Point mutations in a minibinder against a bacterial DUF4160 protein

The target is a bacterial DUF4160 domain-containing protein, or possibly one domain of it. Its site combines a helix bearing hydrophobic and polar side chains with neighbouring strands and loops.

Target sequence: MPKLYEYFGLIVLFYSNEHEPIHVHGKYQGAESKAEIIIDNGEIADIHYFSLRGKRPMDSKKLKDFKIIVEYFAEEIVQSWIDYFVLHKPVATTKNTQKIRQV

Starting binder, 90 residues: HSPAEKAEAKKERLMKGIRLLMRLLNSTEDHFEEELANSSDRRKRRAYREILRKTRRLKRKVRAVPPGDEEADKQAWEEFWALIRFIMSQ

The predicted pose of the binder on its target:
């Protein structure tokens, strides 16, 4: 379960995800959310966010942080998914110490 | 947004997708070139050569996608996922 990003206590990571759609999970102090990255007609068309059964959902502030991270790094997440699950290469954790501004 | 601005935005998203696809294919090619160079196992070498052939062929197709050609873009991505499934079955 490789960690991809750490952002002010929020951890973004892969669980088992051996086929599309690509998933990442966000964890913060026992709360958890999932993001699915949708590729449609050759583009990253949308990112869908879910709570998980049996897991406490993120509060709105942390969910916003999770959305910011996933949107900012969406293409790198796709690359990391290929690297890890297809090419069996290790992926490094990126630790973000500064706020990411939405564009 | 005007219709012209929406059409240009869609074209930009398609071009971004093609650039990502080429980056993923370059990464795939580099990896299997390294695996081939480092392997003496005949069976593995045969698989790596087949993966490289498919990857290079798809790269040529992707380079030929006209800017904003949605159908060619879709086909290129479908072929990429087929390539990924082929790699994972080896």
């Amino acid at each position: 379960m490789p960690k991809l990003y750490e952002y002010f206590g929020l951890i973004v990571l892969f669980y088992s995800n051996e086929h599309e759609p690509i998933h990442v999970h966000g964890k913060y102090q026992g709360a958890e959310s999932k993001a699915e990255i949708i590729i449609d007609n050759g583009e990253i068309a949308d990112i869908h966010y879910f709570s998980l059964r049996g897991k406490r959902p993120m509060d709105s502030k942390k969910l916003k942080d999770f959305k910011i991270i996933v949107e900012y790094f969406a293409e790198e997440i796709v690359q990391s998914w290929i690297d890890y699950f297809v090419l069996h290469k290790p992926v490094a954790t990126t630790k973000n110490t500064q706020k990411i501004r939405q564009v | 947004h005007s219709p012209a601005e929406k059409a240009e935005a869609k074209k930009e998203r398609l071009m971004k997708g093609i650039r990502l696809l080429m980056r993923l294919l370059n990464s795939t090619e580099d990896h299997f070139e390294e695996e081939l160079a480092n392997s003496s196992d005949r069976r593995k070498r045969r698989a790596y050569r087949e993966i490289l052939r498919k990857t290079r062929r798809l790269k040529r197709k992707v380079r030929a996608v006209p800017p904003g050609d949605e159908e060619a873009d879709k086909q290129a991505w479908e072929e990429f996922w087929a390539l990924i499934r082929f790699i994972m079955s080896q």

Binder helix 1 lies against target E75, V78, Q79, I82 and L87. Binder helix 3 meets target I82 and V86 and reaches E20, I39 and G42. All structures here are computed, and every effect on binding reflects a prediction model's assessment of the interface rather than a measurement. Each mutant is compared with the working design, the best one so far.

1. Q: L14I alters a helix 1 leucine that only grazes target N41 and E43. How does this mutant fare against the starting design? A: It is predicted to fare about equally. Isoleucine keeps just a faint contact with E43, so exchanging these similar hydrophobic side chains probably changes little at the interface. L14 stays.

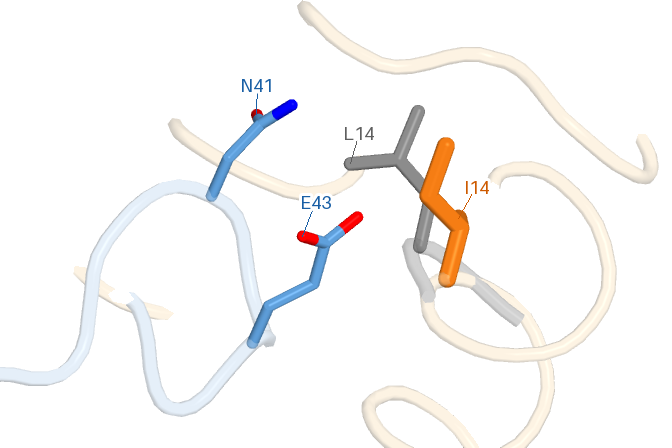
L14I is shown with the old side chain in gray, the new one in orange, and target N41 and E43 in blue. Here and below, any dashes link polar atoms that lie close in one sampled model; the text counts only contacts that most of the models share.

2. Q: W77N replaces a helix 3 tryptophan that rests against target I39 and G42 and hydrogen-bonds to the G42 backbone. Does binding drop? A: No, predicted binding holds steady. Asparagine keeps the hydrogen bond and trades I39 for target N41. Binder L21 now meets target G42, and binder W81 meets target I82, which may make up for the missing ring. The working design keeps W77.

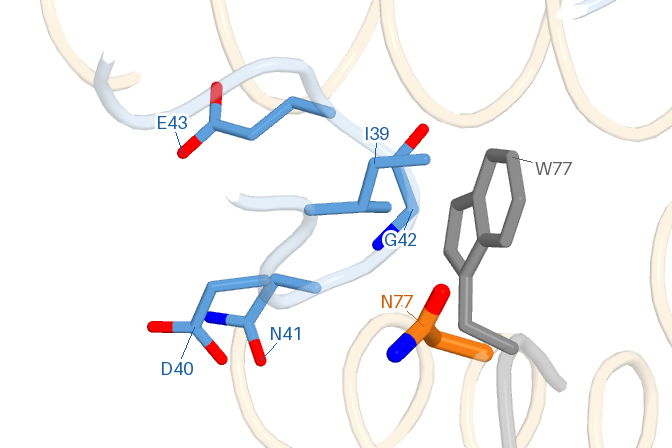
W77N is shown with target I39, N41 and G42.

3. Q: D73Y puts tyrosine in place of a helix 3 aspartate that skims target N41 and G42. Can I order it without worrying about losing binding? A: No, binding is predicted to drop. Tyrosine reaches target E43, and binder M88 gains target W81. However, helix 1 loses the R23 salt bridge to target E75, the S27 hydrogen bond to target Q79 and the H31 contact with target K89. The bulky ring may shift how the binder sits, and it is not kept.

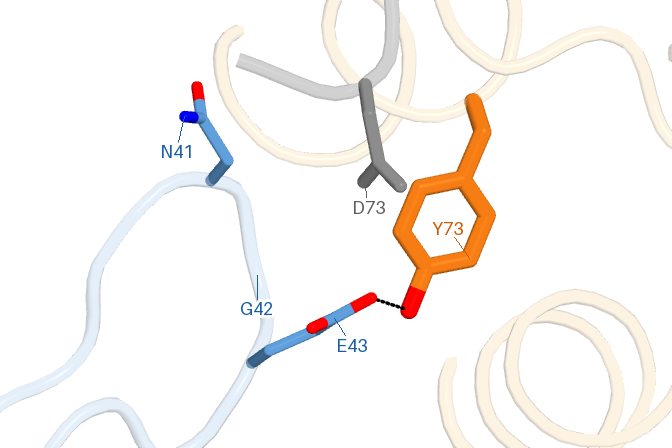
D73Y is shown beside target N41, G42 and E43.

4. Q: E70Q changes a helix 3 glutamate in marginal contact with target N41. Briefly, what does it do to binding? A: It improves predicted binding. Glutamine settles against N41, perhaps because a neutral amide suits that partner better than a charge does. Binder L14 gains target G42, binder L20 gains target V78, and binder R23 exchanges its salt bridge for a hydrogen bond to target Q79. E70Q enters the working design.

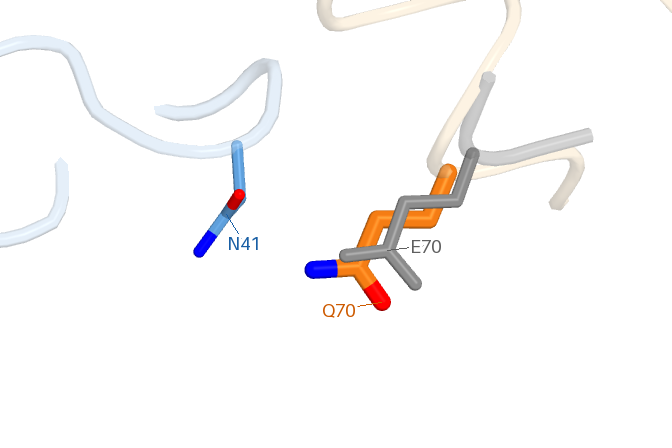
E70Q is shown next to target N41.

5. Q: K10R swaps a helix 1 lysine that brushes target E43. How does the mutant compare with the working design? A: It comes out about level in the prediction. Arginine finds no lasting partner, though binder L24 picks up target V78. Position 10 seems too peripheral for the choice of positive side chain to matter, and K10 remains.

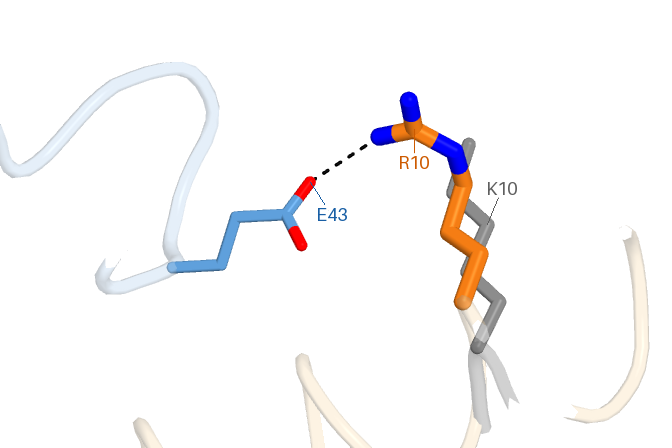
K10R is shown with target E43.

6. Q: W81F replaces the binder's helix 3 tryptophan that contacts target E20, I22, I39 and the target's own W81. Does binding fall? A: No, predicted binding climbs. Phenylalanine keeps the first three partners and gives up target W81, while binder Q70 gains a hydrogen bond to the backbone of target N41. The smaller ring may fit more easily here. W81F is carried forward alongside E70Q.

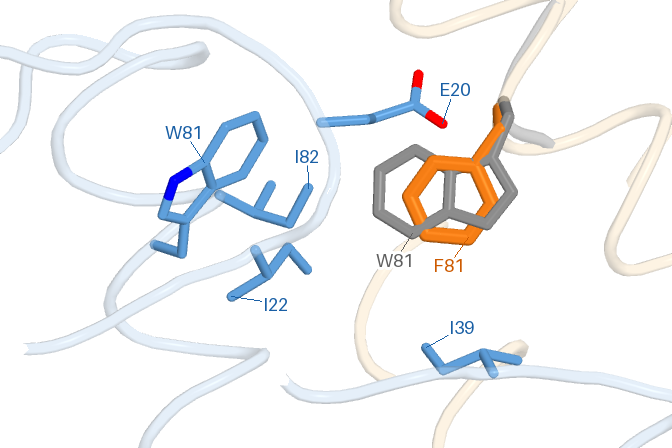
Binder mutation W81F is shown among target E20, I22, I39, W81 and I82.

7. Q: Q70A shortens the glutamine that lies against target N41 and hydrogen-bonds to its backbone. Can I make this mutation without losing binding? A: No, binding is expected to drop. Alanine has no stable contact with the target. Taken with E70Q, this suggests that the position benefits from both reach and a neutral polar tip. Q70 stays.

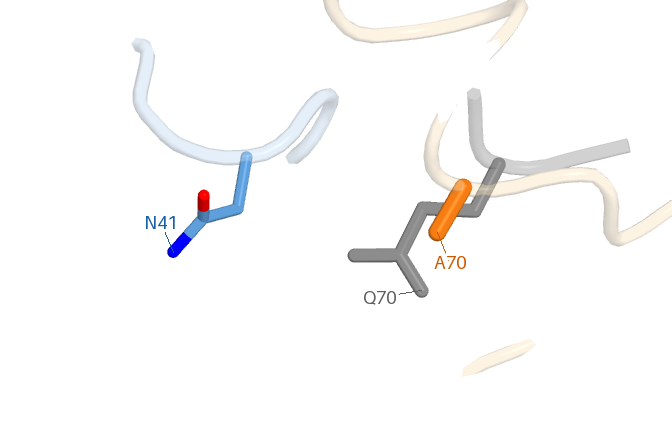
Q70A is shown beside target N41.

8. Q: H31W enlarges a helix 1 histidine that touches target L87 and hydrogen-bonds to its backbone. In short, what happens to binding? A: Predicted binding is impaired. Tryptophan retains both interactions and adds target K89, so the contacts do not explain the decline. The working design keeps H31.

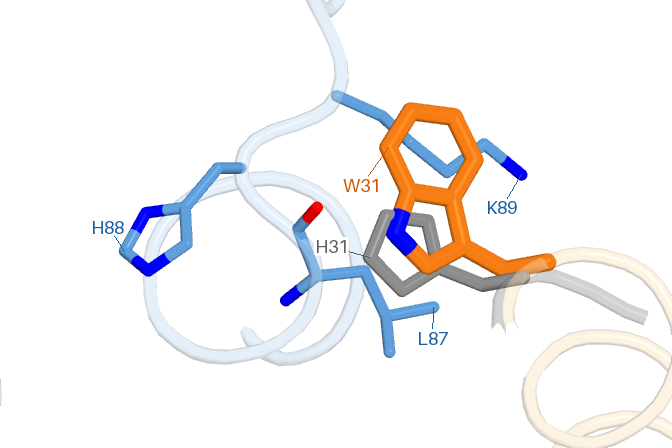
H31W is shown with target L87, H88 and K89.

9. Q: H31L puts leucine in place of the same histidine, with its packing and backbone hydrogen bond at target L87. How does this mutant fare? A: It is predicted to fare worse. Leucine still touches L87, but its side chain cannot hydrogen-bond. Binder T28 gains contact with L87 as binder F32 loses it, and the bond from binder S27 to target Q79 disappears. Both replacements suggest that histidine's combination of modest size and polarity suits this spot, and it stays.

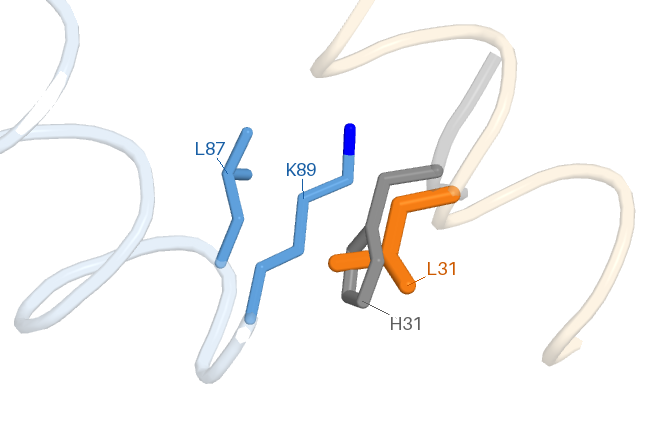
H31L is shown near target L87 and K89.

10. Q: F81K replaces the helix 3 phenylalanine lying against target E20, I22 and I39. Does binding weaken? A: No, it holds steady in the model. Lysine stays against E20 and hydrogen-bonds to the I39 backbone, so polar interactions plausibly offset the lost hydrophobic packing. The working design retains F81.

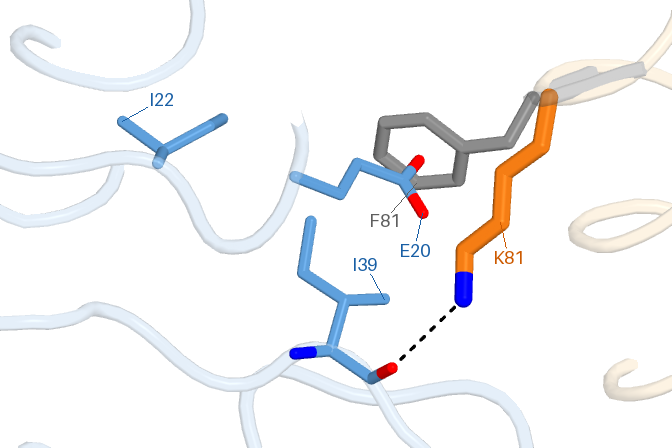
F81K is shown with target E20, I22 and I39.

11. Q: F80L changes a helix 3 phenylalanine that presses on target I82. Can I order it and expect to keep the same binding? A: No, a drop is predicted. Leucine hardly reaches I82, and two hydrogen bonds go: binder S27 to target Q79, and binder Q70 to target N41. The ring probably fills space that helps seat both helices. F80 stays.

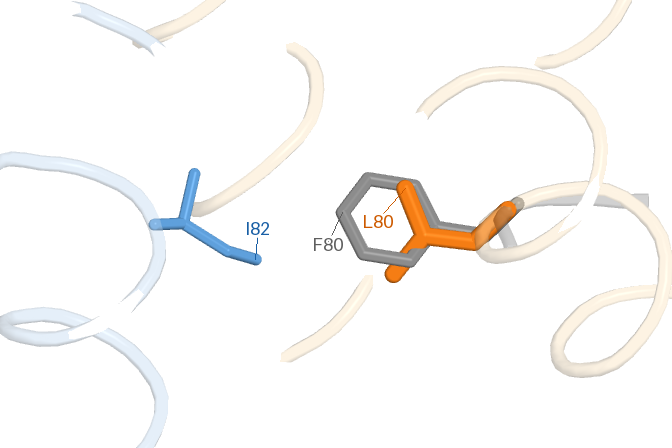
F80L is shown next to target I82.

12. Q: L24A trims a helix 1 leucine nestled against target Q79 and I82. Briefly, what is the effect on binding? A: Predicted binding is severely impaired. Alanine makes a backbone hydrogen bond to Q79, and binder T28 gains target L87, but the leucine's packing is gone. Binder I84 also loses target I82, and binder S27 and Q70 lose their hydrogen bonds. A methyl group likely leaves a hollow in the middle of the interface. L24 is kept.

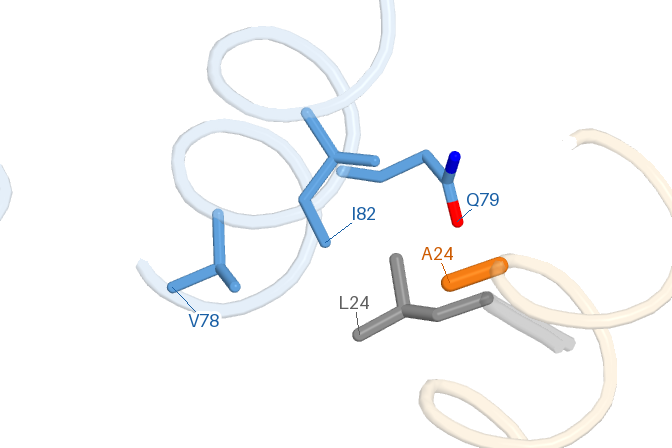
L24A is shown with target V78, Q79 and I82.

13. Q: W77S puts serine in place of the helix 3 tryptophan covering target I39 and G42. How does it compare with the working design? A: It fares worse in the prediction. Serine touches target N41 and bonds to the G42 backbone. Binder L14 moves from G42 to N41, binder L21 meets G42, and binder K16 forms a salt bridge with target E75. Meanwhile, binder L24 loses target I82 and binder Q70 loses its hydrogen bond. Serine may be too small to stand in as asparagine does, although that mutant comes from an earlier working design. W77 remains.

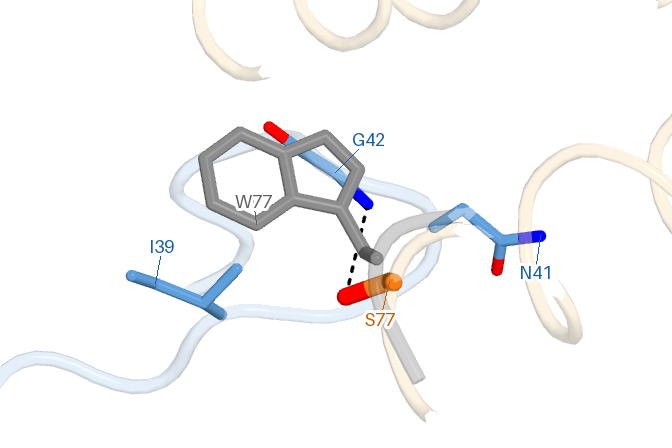
W77S is shown beside target I39, N41 and G42.

14. Q: D73S changes the helix 3 aspartate, which now sits against target G42. Does binding drop? A: No, it is predicted to climb. Serine only brushes G42, and binder Q70 loses its hydrogen bond to target N41, so the contacts offer no clear explanation. Given the tyrosine result, a small neutral residue may simply be easier to accommodate beside this loop. D73S joins the working design.

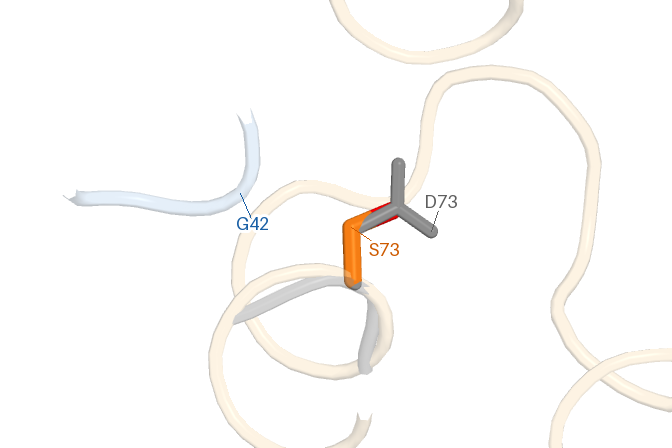
D73S is shown with target G42.

15. Q: A76L enlarges a helix 3 alanine that has no persistent target contact. Can I order it without fear of losing binding? A: Yes, binding is expected to hold steady. Leucine finds no target partner either, which likely explains the lack of effect. A76 stays.

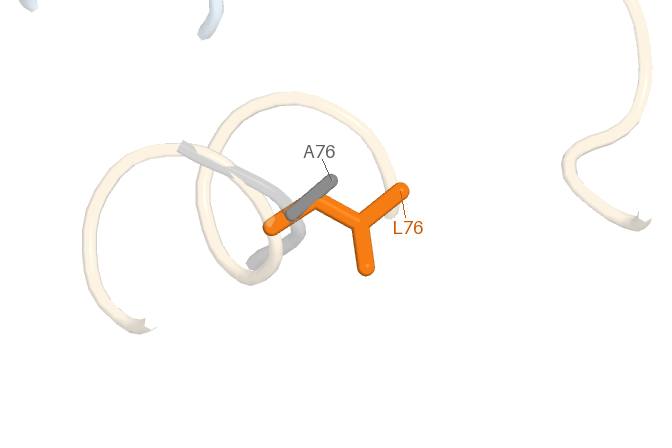
A76L is shown with no target residue close enough to draw.

16. Q: I84S replaces a helix 3 isoleucine touching target I82 and V86. In brief, what does it do to binding? A: It has essentially no predicted effect. Serine keeps V86 and loses I82, while binder H31 gains target K89. Binder L24 and F80 may cover I82 well enough by themselves. The working design keeps I84.

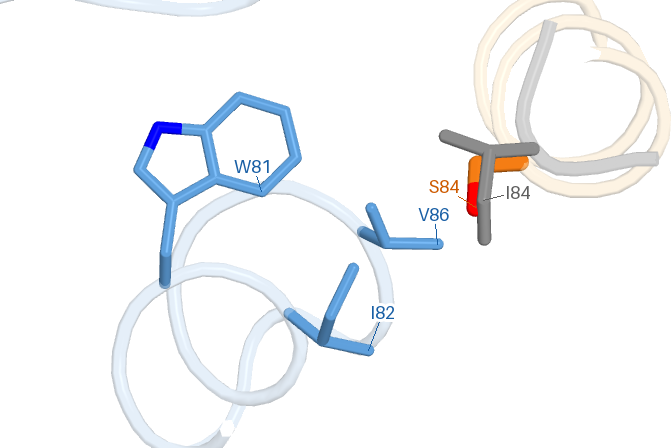
I84S is shown near target W81, I82 and V86.

17. Q: L24S puts a small polar residue in place of the helix 1 leucine against target Q79 and I82. How does this mutant fare? A: It is predicted to fare worse. Serine hydrogen-bonds to Q79, while binder S27 stops doing so. Binder T28 gains target L87, and binder Q70 regains its bond to target N41. As with alanine, new hydrogen bonds apparently cannot replace the leucine's packing. L24 stays.

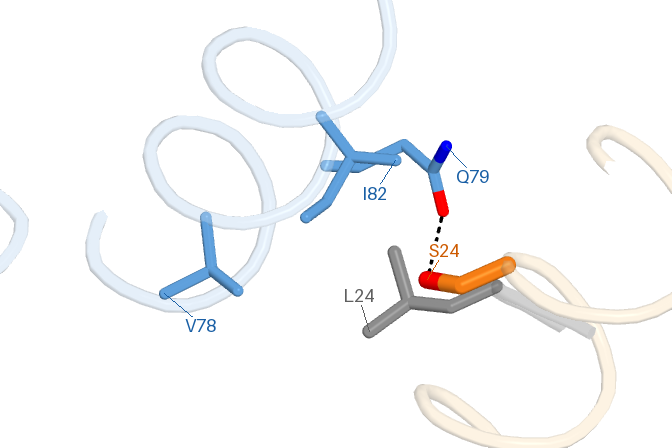
L24S is shown with target V78, Q79 and I82.

The best design overall carries E70Q, D73S and W81F. It is predicted to bind far better than the start, and its interface is modelled with confidence.

Final sequence: HSPAEKAEAKKERLMKGIRLLMRLLNSTEDHFEEELANSSDRRKRRAYREILRKTRRLKRKVRAVPPGDQEASKQAWEEFFALIRFIMSQ

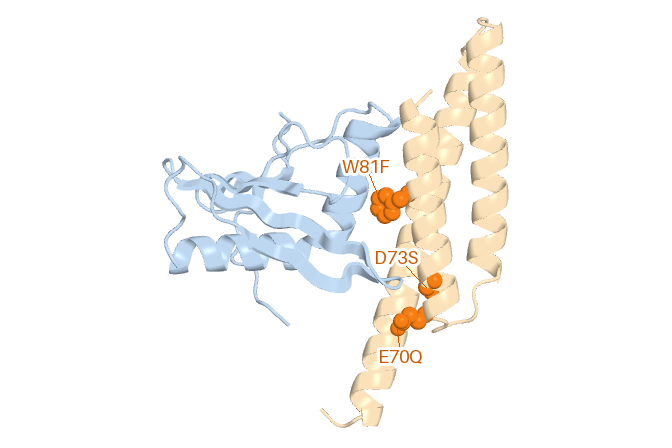
The final complex is shown with the target in pale blue, the binder in pale orange, and side chains that differ from the start as orange spheres.

The predictions favor a binder that covers target I82 with substantial hydrophobic side chains: leucine at 24 above all, and phenylalanine at 80. Histidine at 31 is preferred against target L87. In the final model, binder R23 and S27 also hydrogen-bond to target Q79, and binder R13 and R85 form salt bridges with target E43 and E20, respectively, though no mutant tests these positions.

Beside the target's N41 and G42 loop, the predictions favor glutamine at binder position 70 and a small, neutral serine at 73. Position 77 takes tryptophan or, in the starting design at least, asparagine. At binder position 81, phenylalanine is preferred to tryptophan, and lysine does about as well as phenylalanine. Positions 10, 14, 76 and 84 each tolerate the one mutation tried. The changes to avoid, on these predictions, are shrinking 24 or 80, alanine at 70, tyrosine at 73, serine at 77, and leucine or tryptophan at 31.